Client: The target is an Abi-like protein from Pedobacter nyackensis: MCFELLTIGEMSHLYRGLKNNSDKKRIADFFELHPTVFTSWLHTLTYVRNICAHHSRLWNRDLAIEPELLIKPKGNWITTRYENNKRVFYFLCVLRYLLNRANPNNTMQTKIENLFLKYPTIPIKFLGIPSDGNGNLLNWKLEKIWQ

The starting antibody Fv, with heavy (HC) and light (LC) chains each numbered sequentially: VH: QVQLVQSGAEVKKPGSSVKVSCKASGYDILQSKMHWVRQAPGQGLEWIGYILPYNGDAEYNQKFKDKATITADESTNTAYMELSSLRSEDTAVYYCARNGPGLDYWGQGTLVTVSS VL: DIQMTQSPSTLSASVGDRVTITCSASSSVEVVHWYQQKPGKAPKLLIYTNSYLKSGVPARFSGSGSGTEFTLTISSLQPDDFATYYCHQNDSSPYTFGQGTKVEVK

Computed backbone of the complex, before any changes:
Amino acid sequence: MCFELLTIGEMSHLYRGLKNNSDKKRIADFFELHPTVFTSWLHTLTYVRNICAHHSRLWNRDLAIEPELLIKPKGNWITTRYENNKRVFYFLCVLRYLLNRANPNNTMQTKIENLFLKYPTIPIKFLGIPSDGNGNLLNWKLEKIWQ
Amino acid sequence: QVQLVQSGAEVKKPGSSVKVSCKASGYDILQSKMHWVRQAPGQGLEWIGYILPYNGDAEYNQKFKDKATITADESTNTAYMELSSLRSEDTAVYYCARNGPGLDYWGQGTLVTVSS
Amino acid sequence: DIQMTQSPSTLSASVGDRVTITCSASSSVEVVHWYQQKPGKAPKLLIYTNSYLKSGVPARFSGSGSGTEFTLTISSLQPDDFATYYCHQNDSSPYTFGQGTKVEVK
């Protein structure tokens, strides 16, 4: 996961340096995103990378740099409308969407599962996974973006 | 290209209200928060509040909670701020600004003058 | 409420000078943004998230800091840089601005 963040962080730096809006649009189109959404998502990736580099807590908190909402997804996405883009679970969906274009064979779902097997005392709900009105967590692994 | 265009200057009498518009182009306002910021003559910047148009989530600076009402219209890609019970101290330039990395795009500002 | 206090409030400088503006937060914040404003114009984002330059901002601008202390530096002041500068925290509501620093011709 951290290596994937470093690669996308380098892409964020390059994308922000582009002067030509046509080039920005072409790159965002590769990821099937509007340029404003792509810019926002790259910025959140850089922010999260810096949290990880400083060994700071990422889960069970609101992010200071929240990613923009993907309203009309062109690729696989969350089928339930998710209103809490301040929590790390939404960010993980953002990262998976980008990685599915950059590395379709990514193992991000397995890495997340193995993390909670390794640390069983940390509740997965602290990622901010949505729940239904009865307190049942969304089965995130059944969402299209995670399959 | 992202652009925010605000409605024109207003001259209002005390006790009246005003509704300022902020029309977005180049992106969908549902994607991010829209902030409102004011600047009284000769003064600094002061945050009023925001709306996330996607779900209507709004947050206000406590100072303005009884003064300002922030709304959005998805169908016209436009955010609005209404100021009620205007007083002379409400005379200021009012800006809309979208929440990207920072407040990365600003409207041109709308001068609201409240005078007898 | 997190108070953002800028220093100095007014700064007289000449073209070519190194200019440093500081912003002190009353409690720790993760993220500070910096804006430039010229008379009669809307503010313009210069630096976001402490140290990243907005696209199109000259490299003579830089930002640094963490915790409660943040700085904006102009390495060699140019005529276009005479303006008012604001810091802004977006961590805790209300999302407060510094009072501003006016950089004017000496």

Consultant: The structures and binding effects here may be plausible, but all are computed rather than measured.

Client: The first trial is HC G26T, in CDR-H1. What does it do?

Consultant: HC Gly26 has no steady contact with the target. The substitution is predicted to diminish binding, and the model gives no reliable pose. Contacts don't explain this, though the loop may need glycine's backbone freedom.

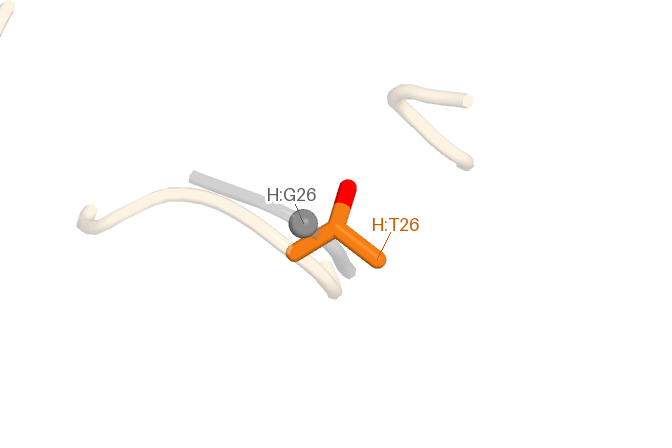
HC G26T, with no target residue near enough to draw; close-ups show old side chains in gray, new ones in orange and target residues in blue. Throughout, dashed lines are the polar contacts of just the one model drawn; the text follows the consensus of the predictions, so the two can differ.

Client: What about HC L30N/Q31M, in the same loop?

Consultant: HC Leu30 rests against target Ile71, and HC Gln31 against target Glu68 and Ile71. The pair is predicted to bind more weakly, with no dependable placement on the target. Polar asparagine may be a poor partner for isoleucine, but the two effects can't be separated.

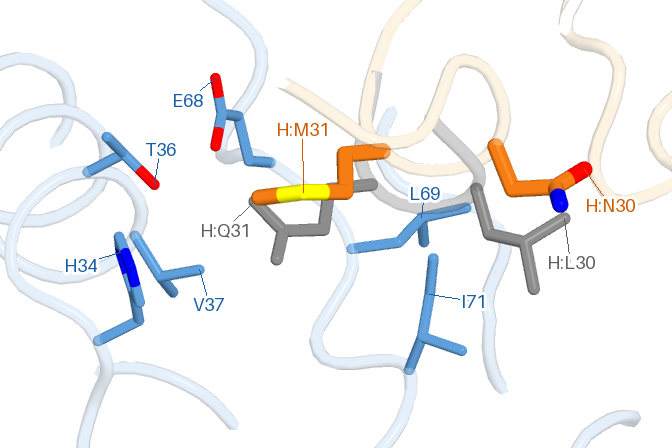
HC L30N/Q31M with target His34, Thr36, Val37, Glu68, Leu69 and Ile71.

Client: And HC L30Y alone?

Consultant: This replaces the leucine on target Ile71 with an aromatic ring. It is predicted to diminish binding, and the pose is uncertain. The spot probably suits a moderately sized aliphatic side chain, so the starting design remains the baseline.

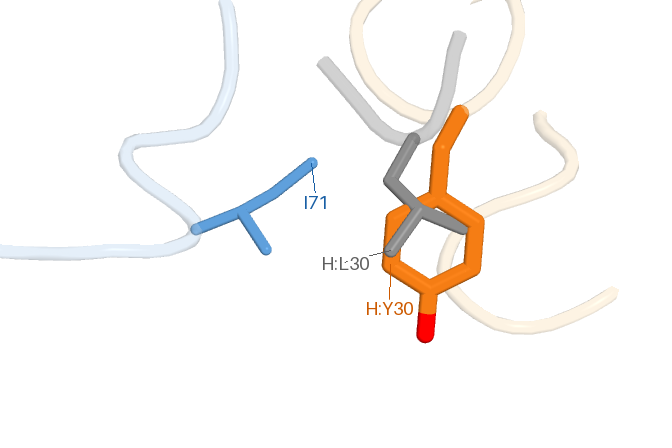
HC L30Y beside target Ile71.

Client: How does HC P101T fare, in CDR-H3?

Consultant: HC Pro101 lies against His43, on a target helix. Threonine is predicted to boost binding greatly, and it enters the baseline. It keeps the histidine contact, while LC Glu30 gains one with target Ala64. That hardly accounts for so large an effect; perhaps removing proline's ring lets the loop settle better while keeping the side chain compact.

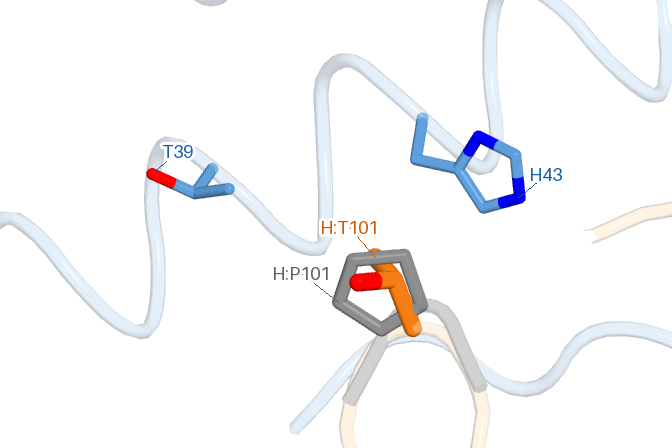
HC P101T with target Thr39 and His43.

Client: Suppose that position then takes HC T101Y?

Consultant: HC Thr101 sits on target His43. With tyrosine there, the design is predicted to bind far more weakly, and no trustworthy pose emerges. Since proline and threonine both fit, the likely trouble is too much bulk against the helix. Threonine stays.

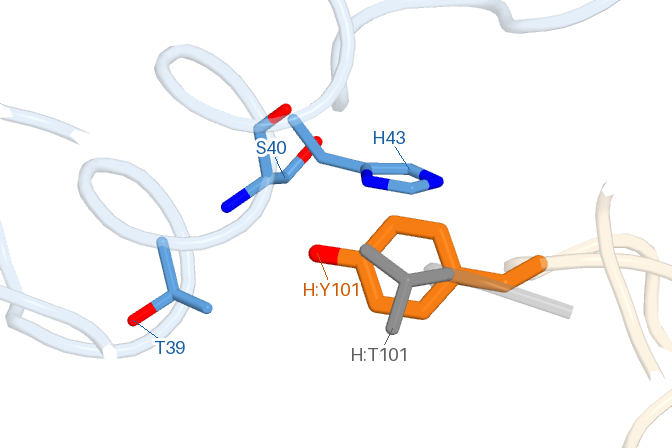
HC T101Y with target Thr39, Ser40 and His43.

Client: What happens with HC G26N/Y27H?

Consultant: In the current baseline, HC Gly26 only grazes target His34, and HC Tyr27 target Thr36. The pair is predicted to diminish binding sharply, leaving the complex without a reliable arrangement. Such faint contacts explain little. Either substitution could disturb the shape of CDR-H1, which would fit the earlier result at Gly26.

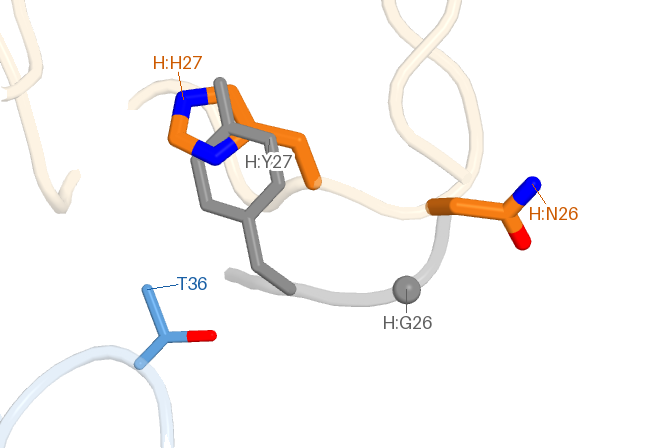
HC G26N/Y27H near target Thr36.

Client: How about HC Q31I/K33R?

Consultant: HC Gln31 now hydrogen-bonds to target Thr36 and Glu68, touches target Val37, and forms a backbone-to-backbone hydrogen bond with target Leu69. HC Lys33 makes a salt bridge with target Glu66, close to the like charge of target Lys86.

Together the substitutions are predicted to boost binding, and both join the baseline. HC Ile31 keeps the backbone bond and packs against target Glu68 and Ile71. HC Arg33 keeps the salt bridge, hydrogen-bonds to target Asn85 and leans on target Lys86 despite their shared charge. Elsewhere, LC Val31 meets target Tyr47 and LC Tyr95 bonds to target Lys86, while a few contacts lapse, including LC Glu30 with target Ala64. Nonpolar packing and arginine's wider hydrogen-bonding reach could both help, but neither can be credited alone.

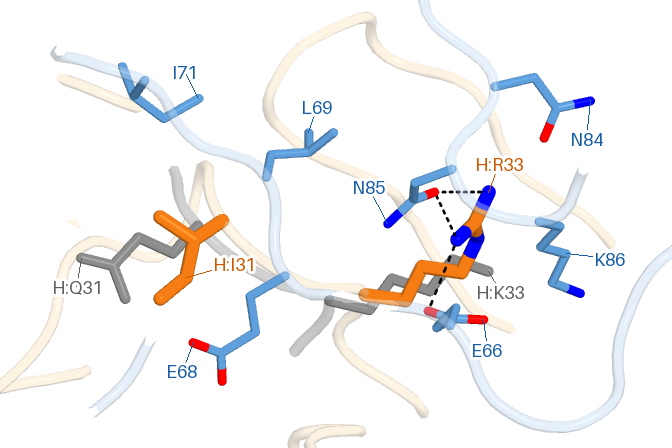
HC Q31I/K33R with target Glu66, Glu68, Leu69, Ile71, Asn84, Asn85 and Lys86.

Client: What does HC R33S do from there?

Consultant: HC Arg33 engages target Glu66, Asn85 and Lys86. Serine is predicted to bind much more weakly, and the model can't place the antibody with confidence. Lysine and arginine both bridge to the glutamate, so this position probably needs a long, positive side chain.

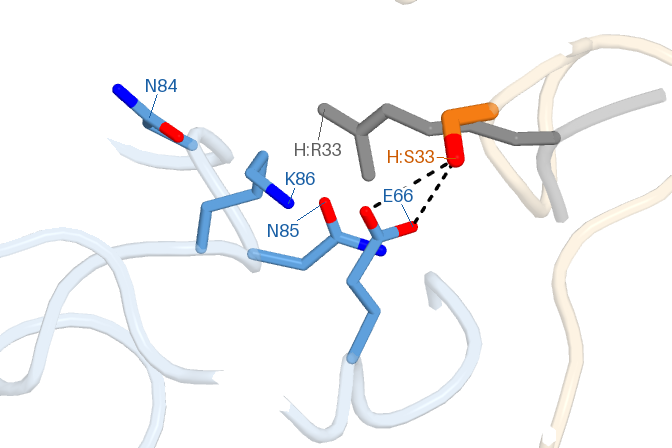
HC R33S with target Glu66, Asn84, Asn85 and Lys86.

Client: What comes of LC D91Q, in CDR-L3?

Consultant: LC Asp91 just brushes Ala64, in a target loop. The glutamine variant is predicted to bind more tightly and becomes the baseline. LC Gln91 packs against that alanine, and LC Glu30 gains contact with target Tyr47. A longer, neutral side chain plausibly suits this small nonpolar residue better than a short, charged one.

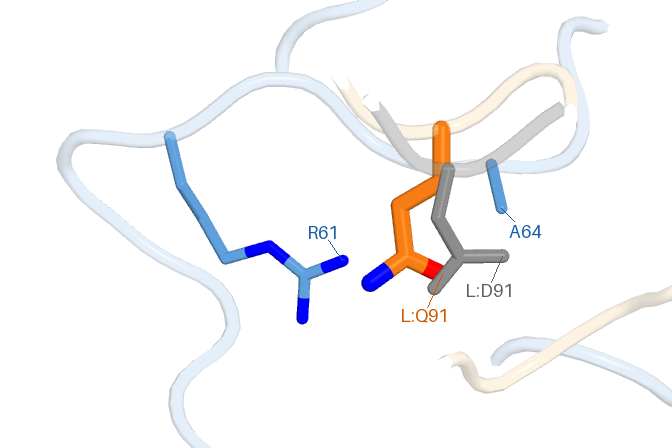
LC D91Q with target Arg61 and Ala64.

Client: And HC Y50K, in CDR-H2?

Consultant: HC Tyr50 has only marginal contact with target Lys86. Lysine is predicted to diminish binding severely, so it is not kept. It forms a salt bridge with target Glu66, and HC Arg98 gains one with target Glu68, but the new charge sits near target Lys86. Three contacts also disappear: HC Asp28 with target Ile71, HC Asn55 with the backbone of target Glu83, and the salt bridge from HC Glu74 to target Arg81. Crowding positive charge where HC Arg33 already serves the glutamate, or losing the ring's support, may shift the heavy chain.

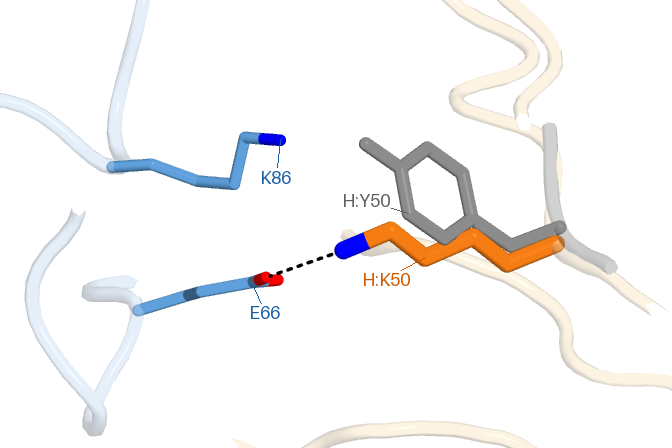
HC Y50K with target Glu66 and Lys86.

Client: What about HC I31Q/LC K54H?

Consultant: HC Ile31 packs against target Glu68 and Ile71, with its backbone bonded to target Leu69. LC Lys54, in CDR-L2, has no lasting contact. This combination is predicted to bind more weakly than the baseline.

HC Gln31 recovers its earlier contacts, and LC His54 skims target Arg16. HC Ser32 and Arg98 engage target Glu68, but both HC Asp28 and position 31 lose target Ile71. Covering that isoleucine may matter more than adding polar contacts, although the LC substitution could also be responsible.

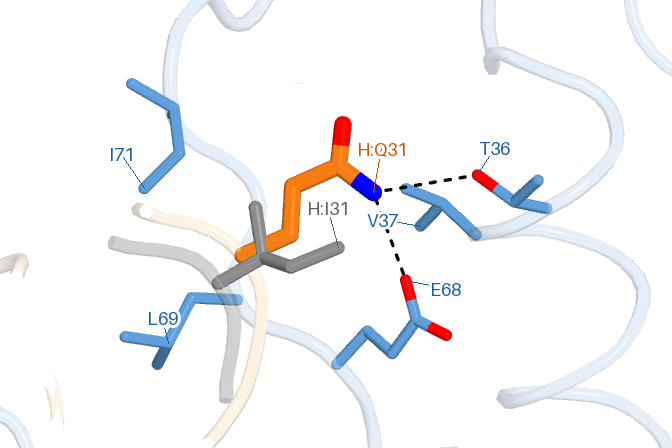
HC I31Q with target Thr36, Val37, Glu68, Leu69 and Ile71.

Client: Does LC Y95Q change things?

Consultant: LC Tyr95, in CDR-L3, hydrogen-bonds to target Lys86. Predicted binding is about the same with glutamine, and the baseline keeps tyrosine. LC Gln95 has no steady contact, and LC Gln91 leaves target Ala64. However, HC Glu59 forms a salt bridge with target Lys86, LC Thr49 touches target Ile65, and LC Asn90 bonds to the backbone of target Ala64. These gains may offset the losses.

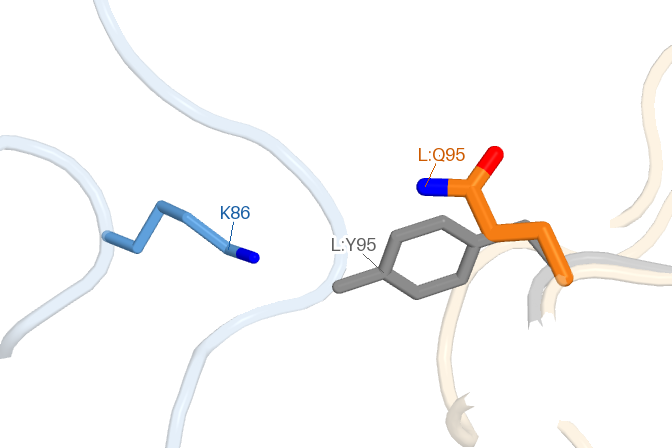
LC Y95Q beside target Lys86.

Client: How does LC E30T fare, in CDR-L1?

Consultant: LC Glu30 packs against the target's helical Tyr47 and Ile51, hydrogen-bonds to that tyrosine and makes a salt bridge with target Arg61. Shortening it to threonine is predicted to diminish binding. LC Thr30 scarcely reaches target Tyr47, Arg61 and Ala64, so glutamate's length and charge both seem useful. Glutamate stays.

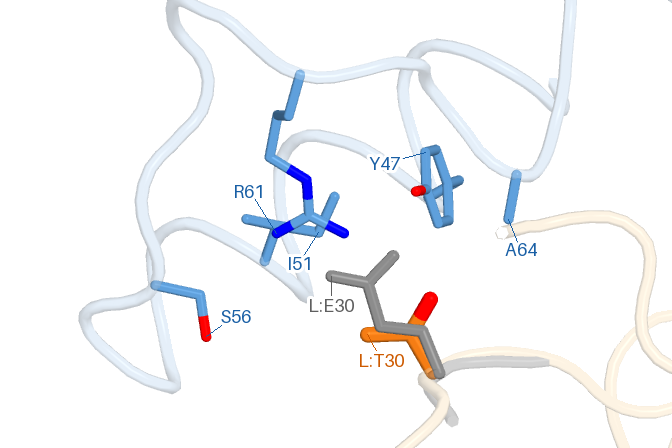
LC E30T with target Tyr47, Ile51, Ser56, Arg61 and Ala64.

Client: And HC N55V, in CDR-H2?

Consultant: HC Asn55 hydrogen-bonds to the backbone of target Arg81 and Glu83. Valine leaves predicted binding essentially unchanged and is not adopted. It makes only glancing contact with target Arg81, Tyr82 and Glu83. The lost bonds may be worth little, perhaps because water can satisfy that loop's backbone equally well.

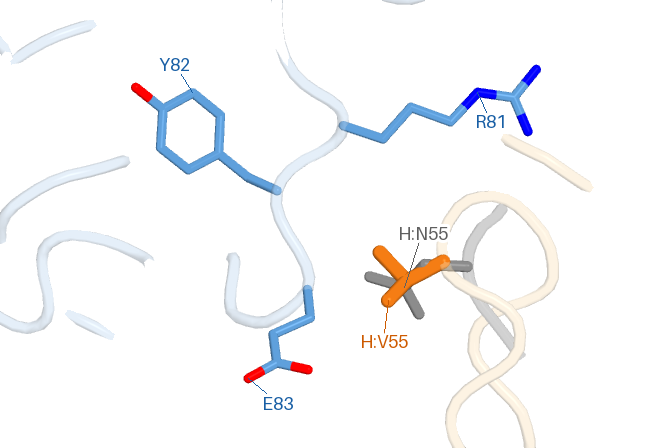
HC N55V with target Arg81, Tyr82 and Glu83.

Client: What about HC G100E/LC T49S?

Consultant: HC Gly100, in CDR-H3, lightly touches target Glu66. LC Thr49, in CDR-L2, both packs against and hydrogen-bonds to target His43. The pair is predicted to bind far more weakly. HC Glu100 lands near the like charge of target Glu68, while LC Ser49 keeps the hydrogen bond but loses the packing. Repulsion, lost glycine flexibility and the missing methyl group could all contribute.

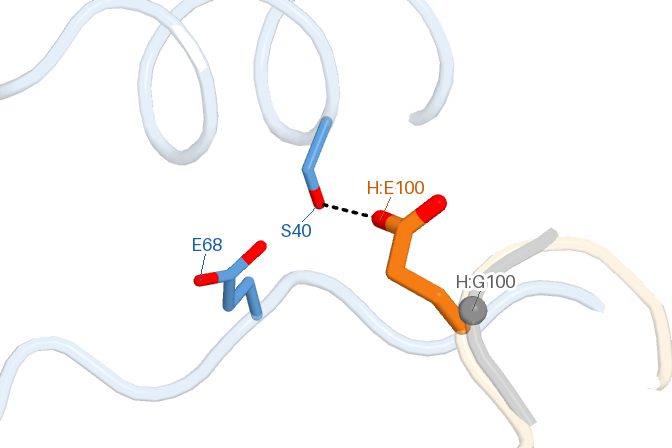
HC G100E with target Ser40 and Glu68.

Client: Which design comes out best overall?

Consultant: The one carrying HC Q31I/K33R/P101T and LC D91Q. It is predicted to bind far more tightly than the start, with a confidently modelled interface.

Its sequence is: VH: QVQLVQSGAEVKKPGSSVKVSCKASGYDILISRMHWVRQAPGQGLEWIGYILPYNGDAEYNQKFKDKATITADESTNTAYMELSSLRSEDTAVYYCARNGTGLDYWGQGTLVTVSS VL: DIQMTQSPSTLSASVGDRVTITCSASSSVEVVHWYQQKPGKAPKLLIYTNSYLKSGVPARFSGSGSGTEFTLTISSLQPDDFATYYCHQNQSSPYTFGQGTKVEVK

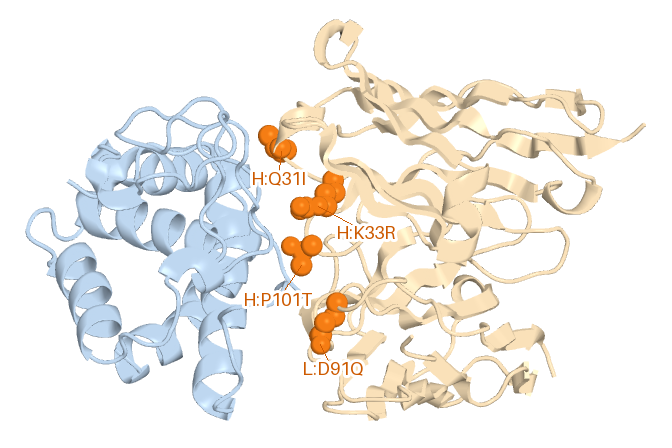
The whole final complex, with the target pale blue, the binder pale orange and side chains that differ from the start as orange spheres.

Client: So what does this target want from a binder?

Consultant: The predictions favor nonpolar cover over target Leu69 and Ile71, supplied by HC Leu30, Ile31, Leu52 and Tyr54, although the last two are untested. They also favor a long, positive side chain at HC 33 for target Glu66.

At target His43, they favor compact threonine at HC 101, with LC Tyr48, Thr49 and Tyr52 alongside. LC 30 does better with a long, acidic side chain reaching target Tyr47 and Arg61, and LC 91 with neutral glutamine against target Ala64. The hydrogen bonds from HC Asn55 and LC Tyr95 appear dispensable.

The predictions argue against tyrosine's bulk at HC 30 or 101, serine at HC 33, lysine at HC 50 near target Lys86, and replacing HC Gly26. More tentatively, since it appears only in a pair, they disfavor an acid at HC 100 facing target Glu68.